Look first at a phenylalanine on a loop of the target, because it has company: a second phenylalanine lies two positions before it, and a methionine just before that. This is an oily, aromatic patch, and two serines follow it directly, so grease and polarity sit side by side. The target is the probable chemoreceptor glutamine deamidase CheD, an enzyme that modifies the receptors bacteria use to sense chemicals.

The target's sequence: MGEMIKVGMADMNVCKPPDSITTLGLGSCVGIVLYDPGKKVSGMVHVMLPDSTKIKNNENIAKFADTGIDELVRRLLVLGATRSSLVAKIAGGAQMFAFSSNNDMLRVGERNVEATKEKLNSLRIPILAQDTGLNYGRTIEFNPESSELLIKSVGKPQKKI

The binder is an antibody Fv, a heavy and a light variable domain, and it starts out as: VH: EVQLVESGGGLVQPGGSLRLSCAASGFKGYDFIMHWVRQAPGKGLEWVASIMELIEATSYADSVKGRFTISADTSKNTAYLQMNSLRAEDTAVYYCARLPIIFGYDPDQDETSFAYWGQGTLVTVSS VL: DIQMTQSPSSLSASVGDRVTITCRASQSIGDGLAWYQQKPGKAPKLLIYSEDTLQSGVPSRFSGSRSGTDFTLTISSLQPEDFATYYCQQLYNFPLTFGQGTKVEIK

Modelled complex:
Amino acid sequence: MGEMIKVGMADMNVCKPPDSITTLGLGSCVGIVLYDPGKKVSGMVHVMLPDSTKIKNNENIAKFADTGIDELVRRLLVLGATRSSLVAKIAGGAQMFAFSSNNDMLRVGERNVEATKEKLNSLRIPILAQDTGLNYGRTIEFNPESSELLIKSVGKPQKKI
Amino acid sequence: EVQLVESGGGLVQPGGSLRLSCAASGFKGYDFIMHWVRQAPGKGLEWVASIMELIEATSYADSVKGRFTISADTSKNTAYLQMNSLRAEDTAVYYCARLPIIFGYDPDQDETSFAYWGQGTLVTVSS
Amino acid sequence: DIQMTQSPSSLSASVGDRVTITCRASQSIGDGLAWYQQKPGKAPKLLIYSEDTLQSGVPSRFSGSRSGTDFTLTISSLQPEDFATYYCQQLYNFPLTFGQGTKVEIK
Repeated sequence: MGEMIKVGMADMNVCKPPDSITTLGLGSCVGIVLYDPGKKVSGMVHVMLPDSTKIKNNENIAKFADTGIDELVRRLLVLGATRSSLVAKIAGGAQMFAFSSNNDMLRVGERNVEATKEKLNSLRIPILAQDTGLNYGRTIEFNPESSELLIKSVGKPQKKI
Repeated sequence: EVQLVESGGGLVQPGGSLRLSCAASGFKGYDFIMHWVRQAPGKGLEWVASIMELIEATSYADSVKGRFTISADTSKNTAYLQMNSLRAEDTAVYYCARLPIIFGYDPDQDETSFAYWGQGTLVTVSS
Repeated sequence: DIQMTQSPSSLSASVGDRVTITCRASQSIGDGLAWYQQKPGKAPKLLIYSEDTLQSGVPSRFSGSRSGTDFTLTISSLQPEDFATYYCQQLYNFPLTFGQGTKVEIK
């Protein structure tokens, strides 16, 4: 049958049937799936930070929402995706601090979700489903055949979006 | 499993310098965040400095600003506190401790603990 | 800067007593408060974070609560190993200030 392609933190990969694609351990990070449902070409990026222009050590483009989404789009087009057909599903961006904070440095999950939505909107890529924020970690699996994103969280029922 | 070990304390004269190290083990991912807390003999805890390497941010207590510099070498999982222009009031046990910020995590390890402390290293500033 | 005023500065109690320690923040900090226990010659140990959440391995006789900017650590039935100094710390914003400490002594 197909393989489960694993995407690590600050990394990305692409996927076609019969394979599926997963990323583990989304805390304040956001897992971003971009896909062409007609061509069944998909990809996933595990971003950690919202904005590459705010960090000197920014050579890893998959780490950031702004550069990671751009590169993932590029890879999908190389695999034959139609630009106007790309849609998204996203998950993660939890506030996994033990406590409230008014400091921007400590609100990373919220900032990652905002940056992801802003970037996808600027590219005119619609977000068809999301499971973001709150205070718990997530593992996600995307099936390019069904276009379903499976969400797993400790102590919570699994769900598909 | 998570462990923090300080080193570099000792006796130094006023105006002198010391460099403290805090070696971390048992952490994964990109969330290298450390802070230094000190405790003068018979006194309470005082926050000194913090580093959050992933977002390239540092912060300092007013009492040490301009004299102390916090830094990190993430390839060695080690934080440092360079202490210059030392004064008698800097005499304390210096602890390193970890702030619990979770960017990403390994679900196969217990990363739910929110603060870890080292054993402390004594700095004595005396003529 | 956010000031943390801890009271009392010390107290004497017997094994089995209910002990209450209070920290007041000079401004709202939400639930951004932690409690630590420190025994002589040892590093501090985290007891409670996010105002009321017990750290793994901490006995259930410890609890935390909040009313506005007043935070309370309670030990429901004091045990011999609980004689120590207790500190609060706000983690809401820099500088990450501590209360001055409360020494719990045997009566």

Everything you will hear about structure or binding is computed; nothing has been measured, and whether any of these designs really binds is unknown. Residues are numbered straight along each chain as shown, not by an antibody scheme.

The phenylalanines are the target's Phe97 and Phe99. In the starting model, heavy CDR-H3 and the light chain gather around them, while CDR-H2 covers Met48, Leu49, Lys56 and Met105. Each trial makes one swap in the working design, the best version so far.

Trial 1 puts aspartate in place of heavy Leu54, in CDR-H2. Predicted affinity decreases sharply, and the working design stays as it is. Leu54 rests against the target's Met48 and Leu49, two oily side chains. With aspartate, the model no longer settles on a trustworthy arrangement. The likely reason is that a negative charge suits such greasy neighbors badly.

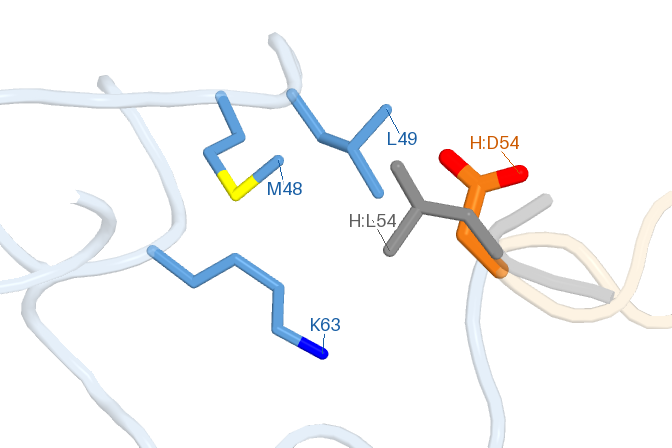
Aspartate (orange) in place of heavy Leu54 (gray), laid onto the earlier design's pose, with the target's Met48, Leu49 and Lys63 in blue. Only one of the repeated predictions is pictured each time, with dashes for its possible hydrogen bonds; the text counts only contacts that most of the models share.

Trial 2 turns to the light chain, with tyrosine in place of Asp31 in CDR-L1. Predicted affinity decreases, so the swap is dropped. The aspartate side chain hydrogen-bonds to the target's Ser100, both to its backbone and to its side chain. Tyrosine is bulkier and uncharged, so it probably cannot stand in for that pairing, though its own placement is too uncertain to read.

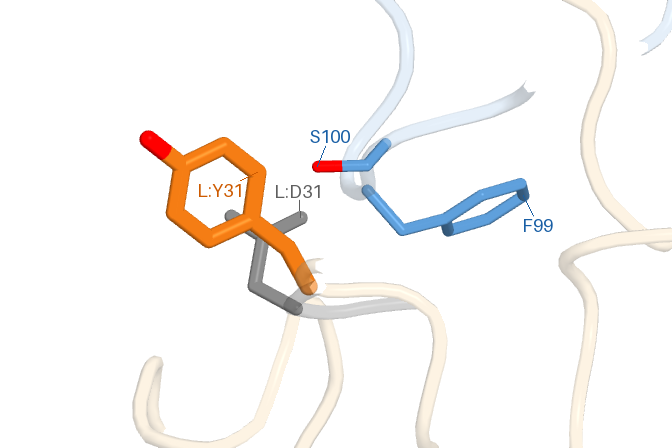
Tyrosine in place of light Asp31, laid onto the earlier design's pose, near the target's Phe99 and Ser100.

In trial 3, methionine takes the place of heavy Gly29, in CDR-H1. The result is a large decrease in predicted affinity, and the glycine stays. Gly29 has no lasting contact with the target, so there is no lost contact to blame. Added bulk where there was no side chain is a reasonable suspicion, but the modelled position of the methionine is unreliable.

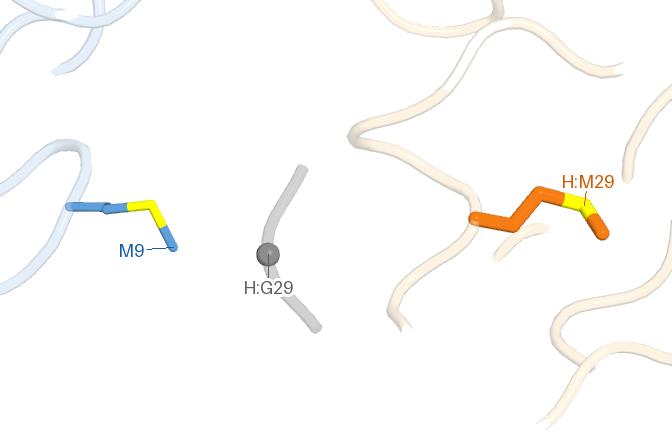
Methionine in place of heavy Gly29, laid onto the earlier design's pose, with the target's Met9.

Trial 4 places aspartate in place of light Gly32, next door to Asp31. Predicted affinity decreases, and the working design is kept. The glycine only grazes the target's Phe99 and Ser100. Aspartate brings a charge close to an aromatic ring, which may be what hurts; the model gives no dependable view of its new contacts.

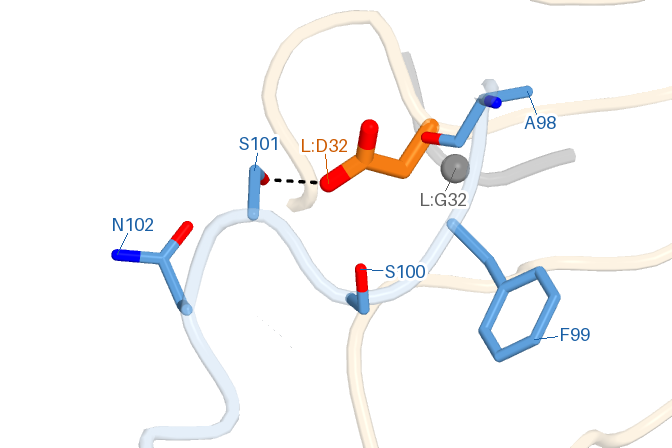
Aspartate in place of light Gly32, near the target's Ala98, Phe99, Ser100, Ser101 and Asn102.

Trial 5 returns to CDR-H2, with proline in place of heavy Glu56. Predicted affinity decreases by a large margin, and the swap is rejected. The glutamate lies along the target's Ile55 and Lys56, and its side chain hydrogen-bonds to the backbone of Lys56 and Asn57. Proline has no polar side chain to make those bonds, a plausible cause of the drop, although its pose is not one to trust.

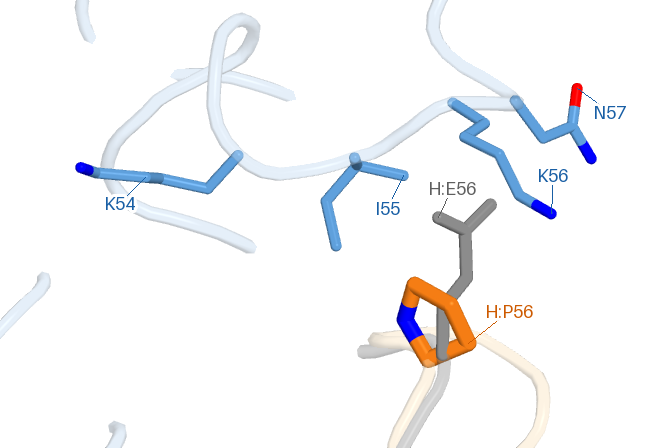
Proline in place of heavy Glu56, laid onto the earlier design's pose, near the target's Lys54, Ile55, Lys56 and Asn57.

Trial 6 tests aspartate in place of heavy Tyr30, in CDR-H1. Predicted affinity holds about level, so the tyrosine remains. Tyr30 leans on the target's Met9 and Met48; the aspartate reaches nothing steadily. Elsewhere, heavy Phe114 picks up Phe97 while heavy Pro100 lets go of Phe99. The tyrosine's contacts seem to be worth little here, or the rearrangement makes up for them; the model cannot say which.

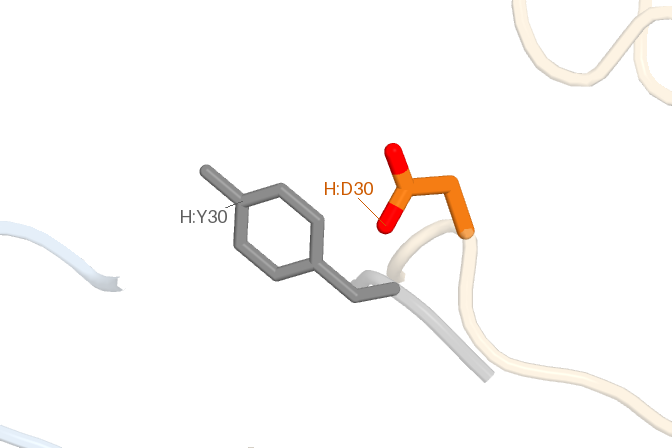
Aspartate in place of heavy Tyr30, with the old binder laid onto the new pose and no target residue close enough to be drawn.

Trial 7 revisits heavy Glu56, this time with glycine in its place. Again predicted affinity decreases greatly, and the glutamate stays. The same contacts are at stake: Ile55 and Lys56 alongside, and the hydrogen bonds to the backbone of Lys56 and Asn57. Glycine and proline are very different residues, but both lack the glutamate's polar, charged side chain, which is probably what this spot needs. Glycine's pose, too, is uncertain.

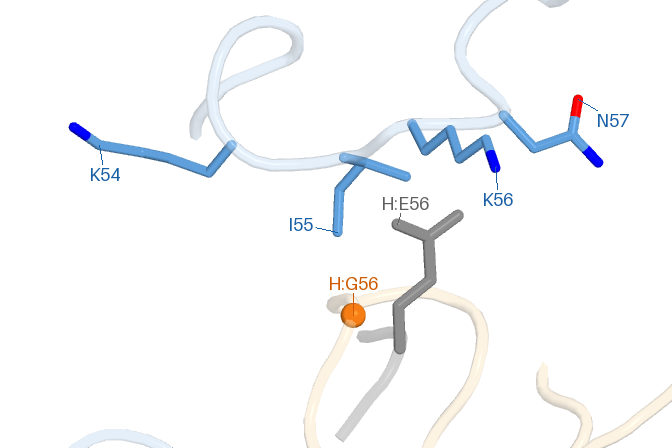
Glycine in place of heavy Glu56, near the target's Lys54, Ile55, Lys56 and Asn57.

In trial 8, serine goes in place of light Tyr92, in CDR-L3. Predicted affinity is essentially unchanged, and the working design stands. The tyrosine covers the target's Ser100, Ser101 and Asn102, and its backbone hydrogen-bonds to Ser101. Serine merely skims Ser100, Ser101 and Leu106. Heavy Pro100 and light Leu91 also lose Phe99, and light Ser50 loses Ala98. So many lost contacts would suggest a drop, and the model does not show why none appears.

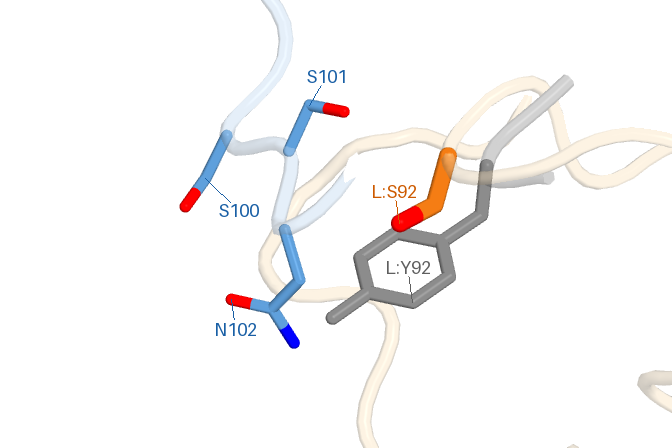
Serine in place of light Tyr92, near the target's Ser100, Ser101 and Asn102.

Trial 9 moves one residue along, to aspartate in place of light Asn93. Predicted affinity increases, and the swap is carried forward. Oddly, the asparagine's hydrogen bond to the target's Asn103 is gone, and the aspartate only brushes that residue. Heavy Phe114 gains Phe97 and heavy Pro100 loses Phe99, but the same exchange came with no change in trial 6. The contacts therefore leave this gain unexplained.

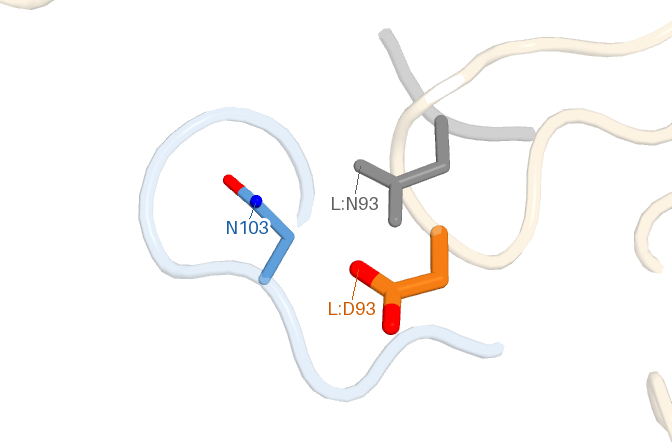
Aspartate in place of light Asn93, near the target's Asn103.

Trial 10 sets phenylalanine in place of heavy Met52, in CDR-H2. Predicted affinity increases, and the phenylalanine joins the working design. The methionine touches Met105 in the starting model but has no steady partner by this stage. The phenylalanine settles against the target's Leu106, and light Asp93 gains a hydrogen bond to Asn102. A large aromatic ring probably fills this oily spot better.

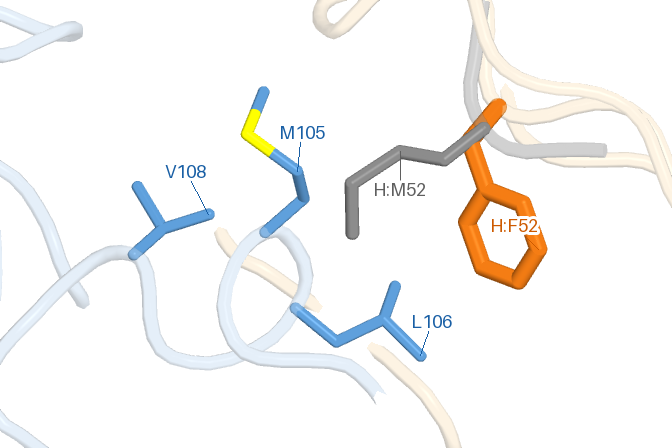
Phenylalanine in place of heavy Met52, near the target's Met105, Leu106 and Val108.

Trial 11 stays at that position, with valine in place of heavy Phe52. Predicted affinity decreases by a wide margin, so the phenylalanine is kept. Valine is oily too, but it loses Leu106 and finds no steady replacement, probably because it is too small. Light Asp93 also gives up its bond to Asn102, while light Phe94 gains Asn103.

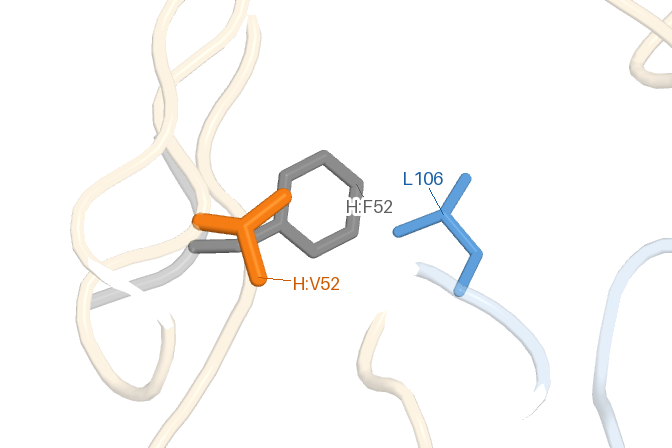
Valine in place of heavy Phe52, near the target's Leu106.

Trial 12 tries leucine in place of heavy Ile55, still in CDR-H2. Predicted affinity barely moves, and the isoleucine stays. Isoleucine rests on the target's Met105; leucine does the same and adds Val108, while light Asp93 loses its bond to Asn102. The two side chains match in size and oiliness, which likely explains the tie.

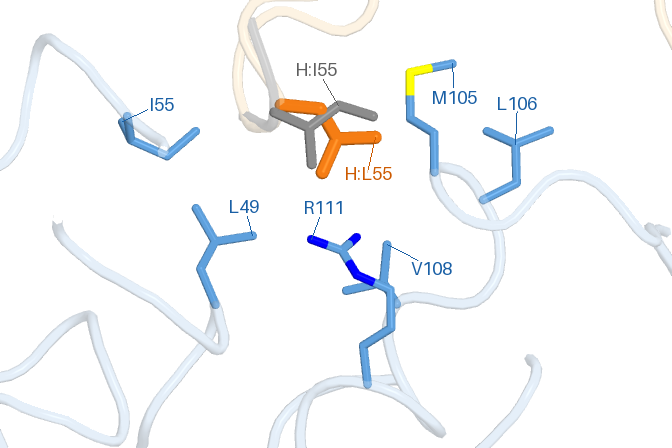
Leucine in place of heavy Ile55, near the target's Leu49, Met105, Leu106 and Val108.

Trial 13 goes to CDR-H3, with threonine in place of heavy Ile102. Predicted affinity increases, and the threonine is carried forward. The isoleucine presses on the target's Met96, whereas threonine only skims Met96 and Phe97. Meanwhile heavy Phe103 gains Phe97 and light Phe94 gains Phe99, though light Asp93 loses Asn102. Perhaps the smaller, more polar residue leaves the aromatic neighbors freer to reach the patch.

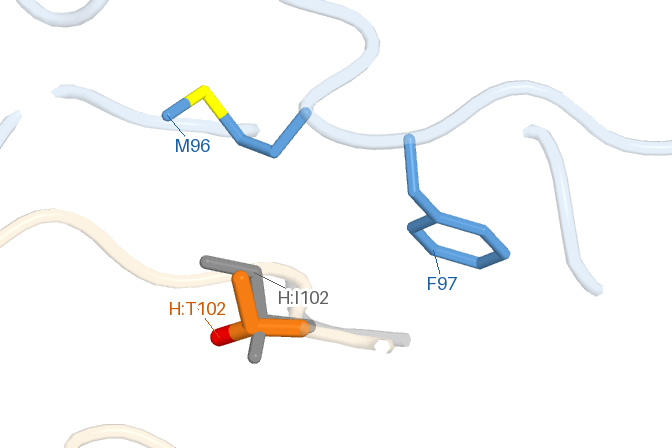
Threonine in place of heavy Ile102, near the target's Met96 and Phe97.

Trial 14 puts alanine in place of heavy Tyr105, also in CDR-H3. Predicted affinity decreases heavily, and the tyrosine stays. It spans the target's Gly25, Leu26, Met96 and Gly137; alanine keeps only Gly25. The whole pose shifts. Heavy Phe103 loses its backbone hydrogen bonds to Ser28 and its contact with Leu106. Heavy Tyr30 gains bonds to the backbone of Gly25 and Gly27, and heavy Ile33 gains Phe97, but these do not make up the difference. Alanine is probably just too small to hold this spot.

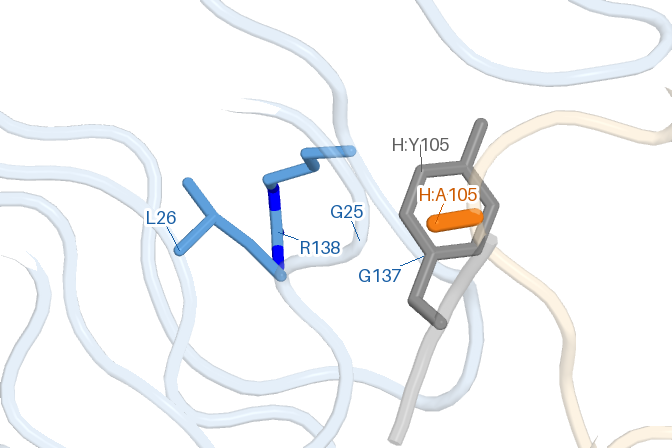
Alanine in place of heavy Tyr105, with the old binder laid onto the new pose, near the target's Gly25, Leu26, Gly137 and Arg138.

Trial 15 exchanges heavy Pro100, at the start of the same loop, for valine. Predicted affinity decreases strongly, and the proline is retained. Locally this looks backwards: proline only grazes the target's Phe97, while valine sits firmly against it. But the pose shifts, and heavy Ile101 and Phe103 both lose Phe97. Light Tyr92 trades Phe99 for Ser101, while heavy Phe114 gains Phe97 and light Leu91 gains Phe99. The loss may lie in that wider rearrangement; the contacts do not settle it.

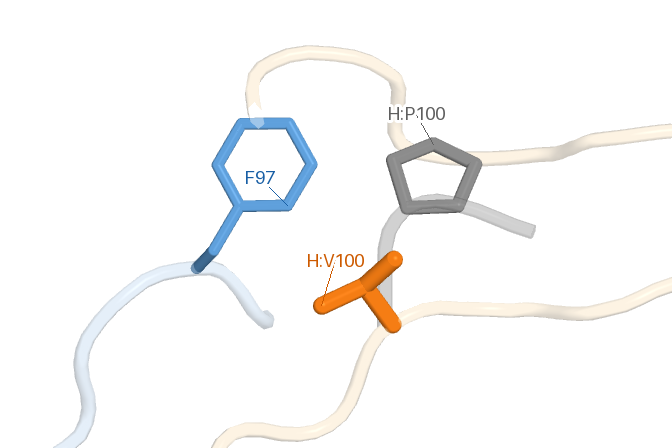
Valine in place of heavy Pro100, near the target's Phe97.

The overall best is therefore the working design from trial 13. It carries three swaps: aspartate at light 93, phenylalanine at heavy 52 and threonine at heavy 102. Its predicted affinity is much higher than the starting design's, and its modelled interface is confident.

The final design: VH: EVQLVESGGGLVQPGGSLRLSCAASGFKGYDFIMHWVRQAPGKGLEWVASIFELIEATSYADSVKGRFTISADTSKNTAYLQMNSLRAEDTAVYYCARLPITFGYDPDQDETSFAYWGQGTLVTVSS VL: DIQMTQSPSSLSASVGDRVTITCRASQSIGDGLAWYQQKPGKAPKLLIYSEDTLQSGVPSRFSGSRSGTDFTLTISSLQPEDFATYYCQQLYDFPLTFGQGTKVEIK

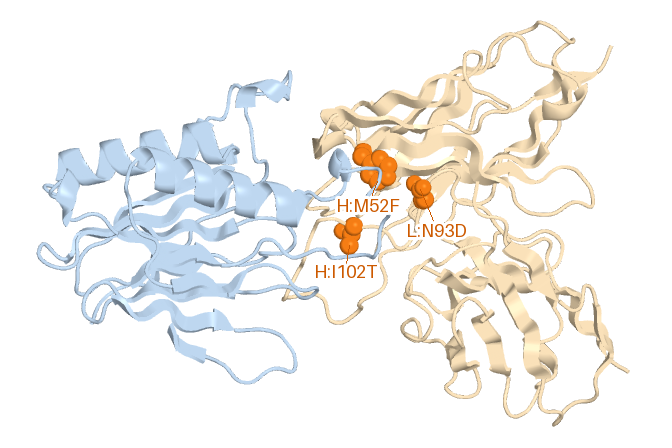
The whole final complex, with the target in pale blue, the binder in pale orange and the side chains that differ from the start as orange spheres.

So what does this target want from a binder? The predictions favor an oily CDR-H2 with one charged exception. Heavy 54 wants a greasy side chain against Met48 and Leu49, not a charge. Heavy 52 wants a large aromatic one by Leu106, and valine falls short. Heavy 55 accepts isoleucine or leucine beside Met105. Heavy 56 should stay glutamate, since both replacements fail badly.

In CDR-H3, keep the broad tyrosine at 105 and the proline at 100, and prefer threonine to isoleucine at 102. On the light chain, aspartate is favored at 31 over tyrosine, and at 93 over asparagine, the latter for reasons the contacts do not reveal. Avoid adding side chains at heavy Gly29 or light Gly32, at least the ones tried. Heavy 30 and light 92 look tolerant, though each was tested with a single swap, before the later changes were in place.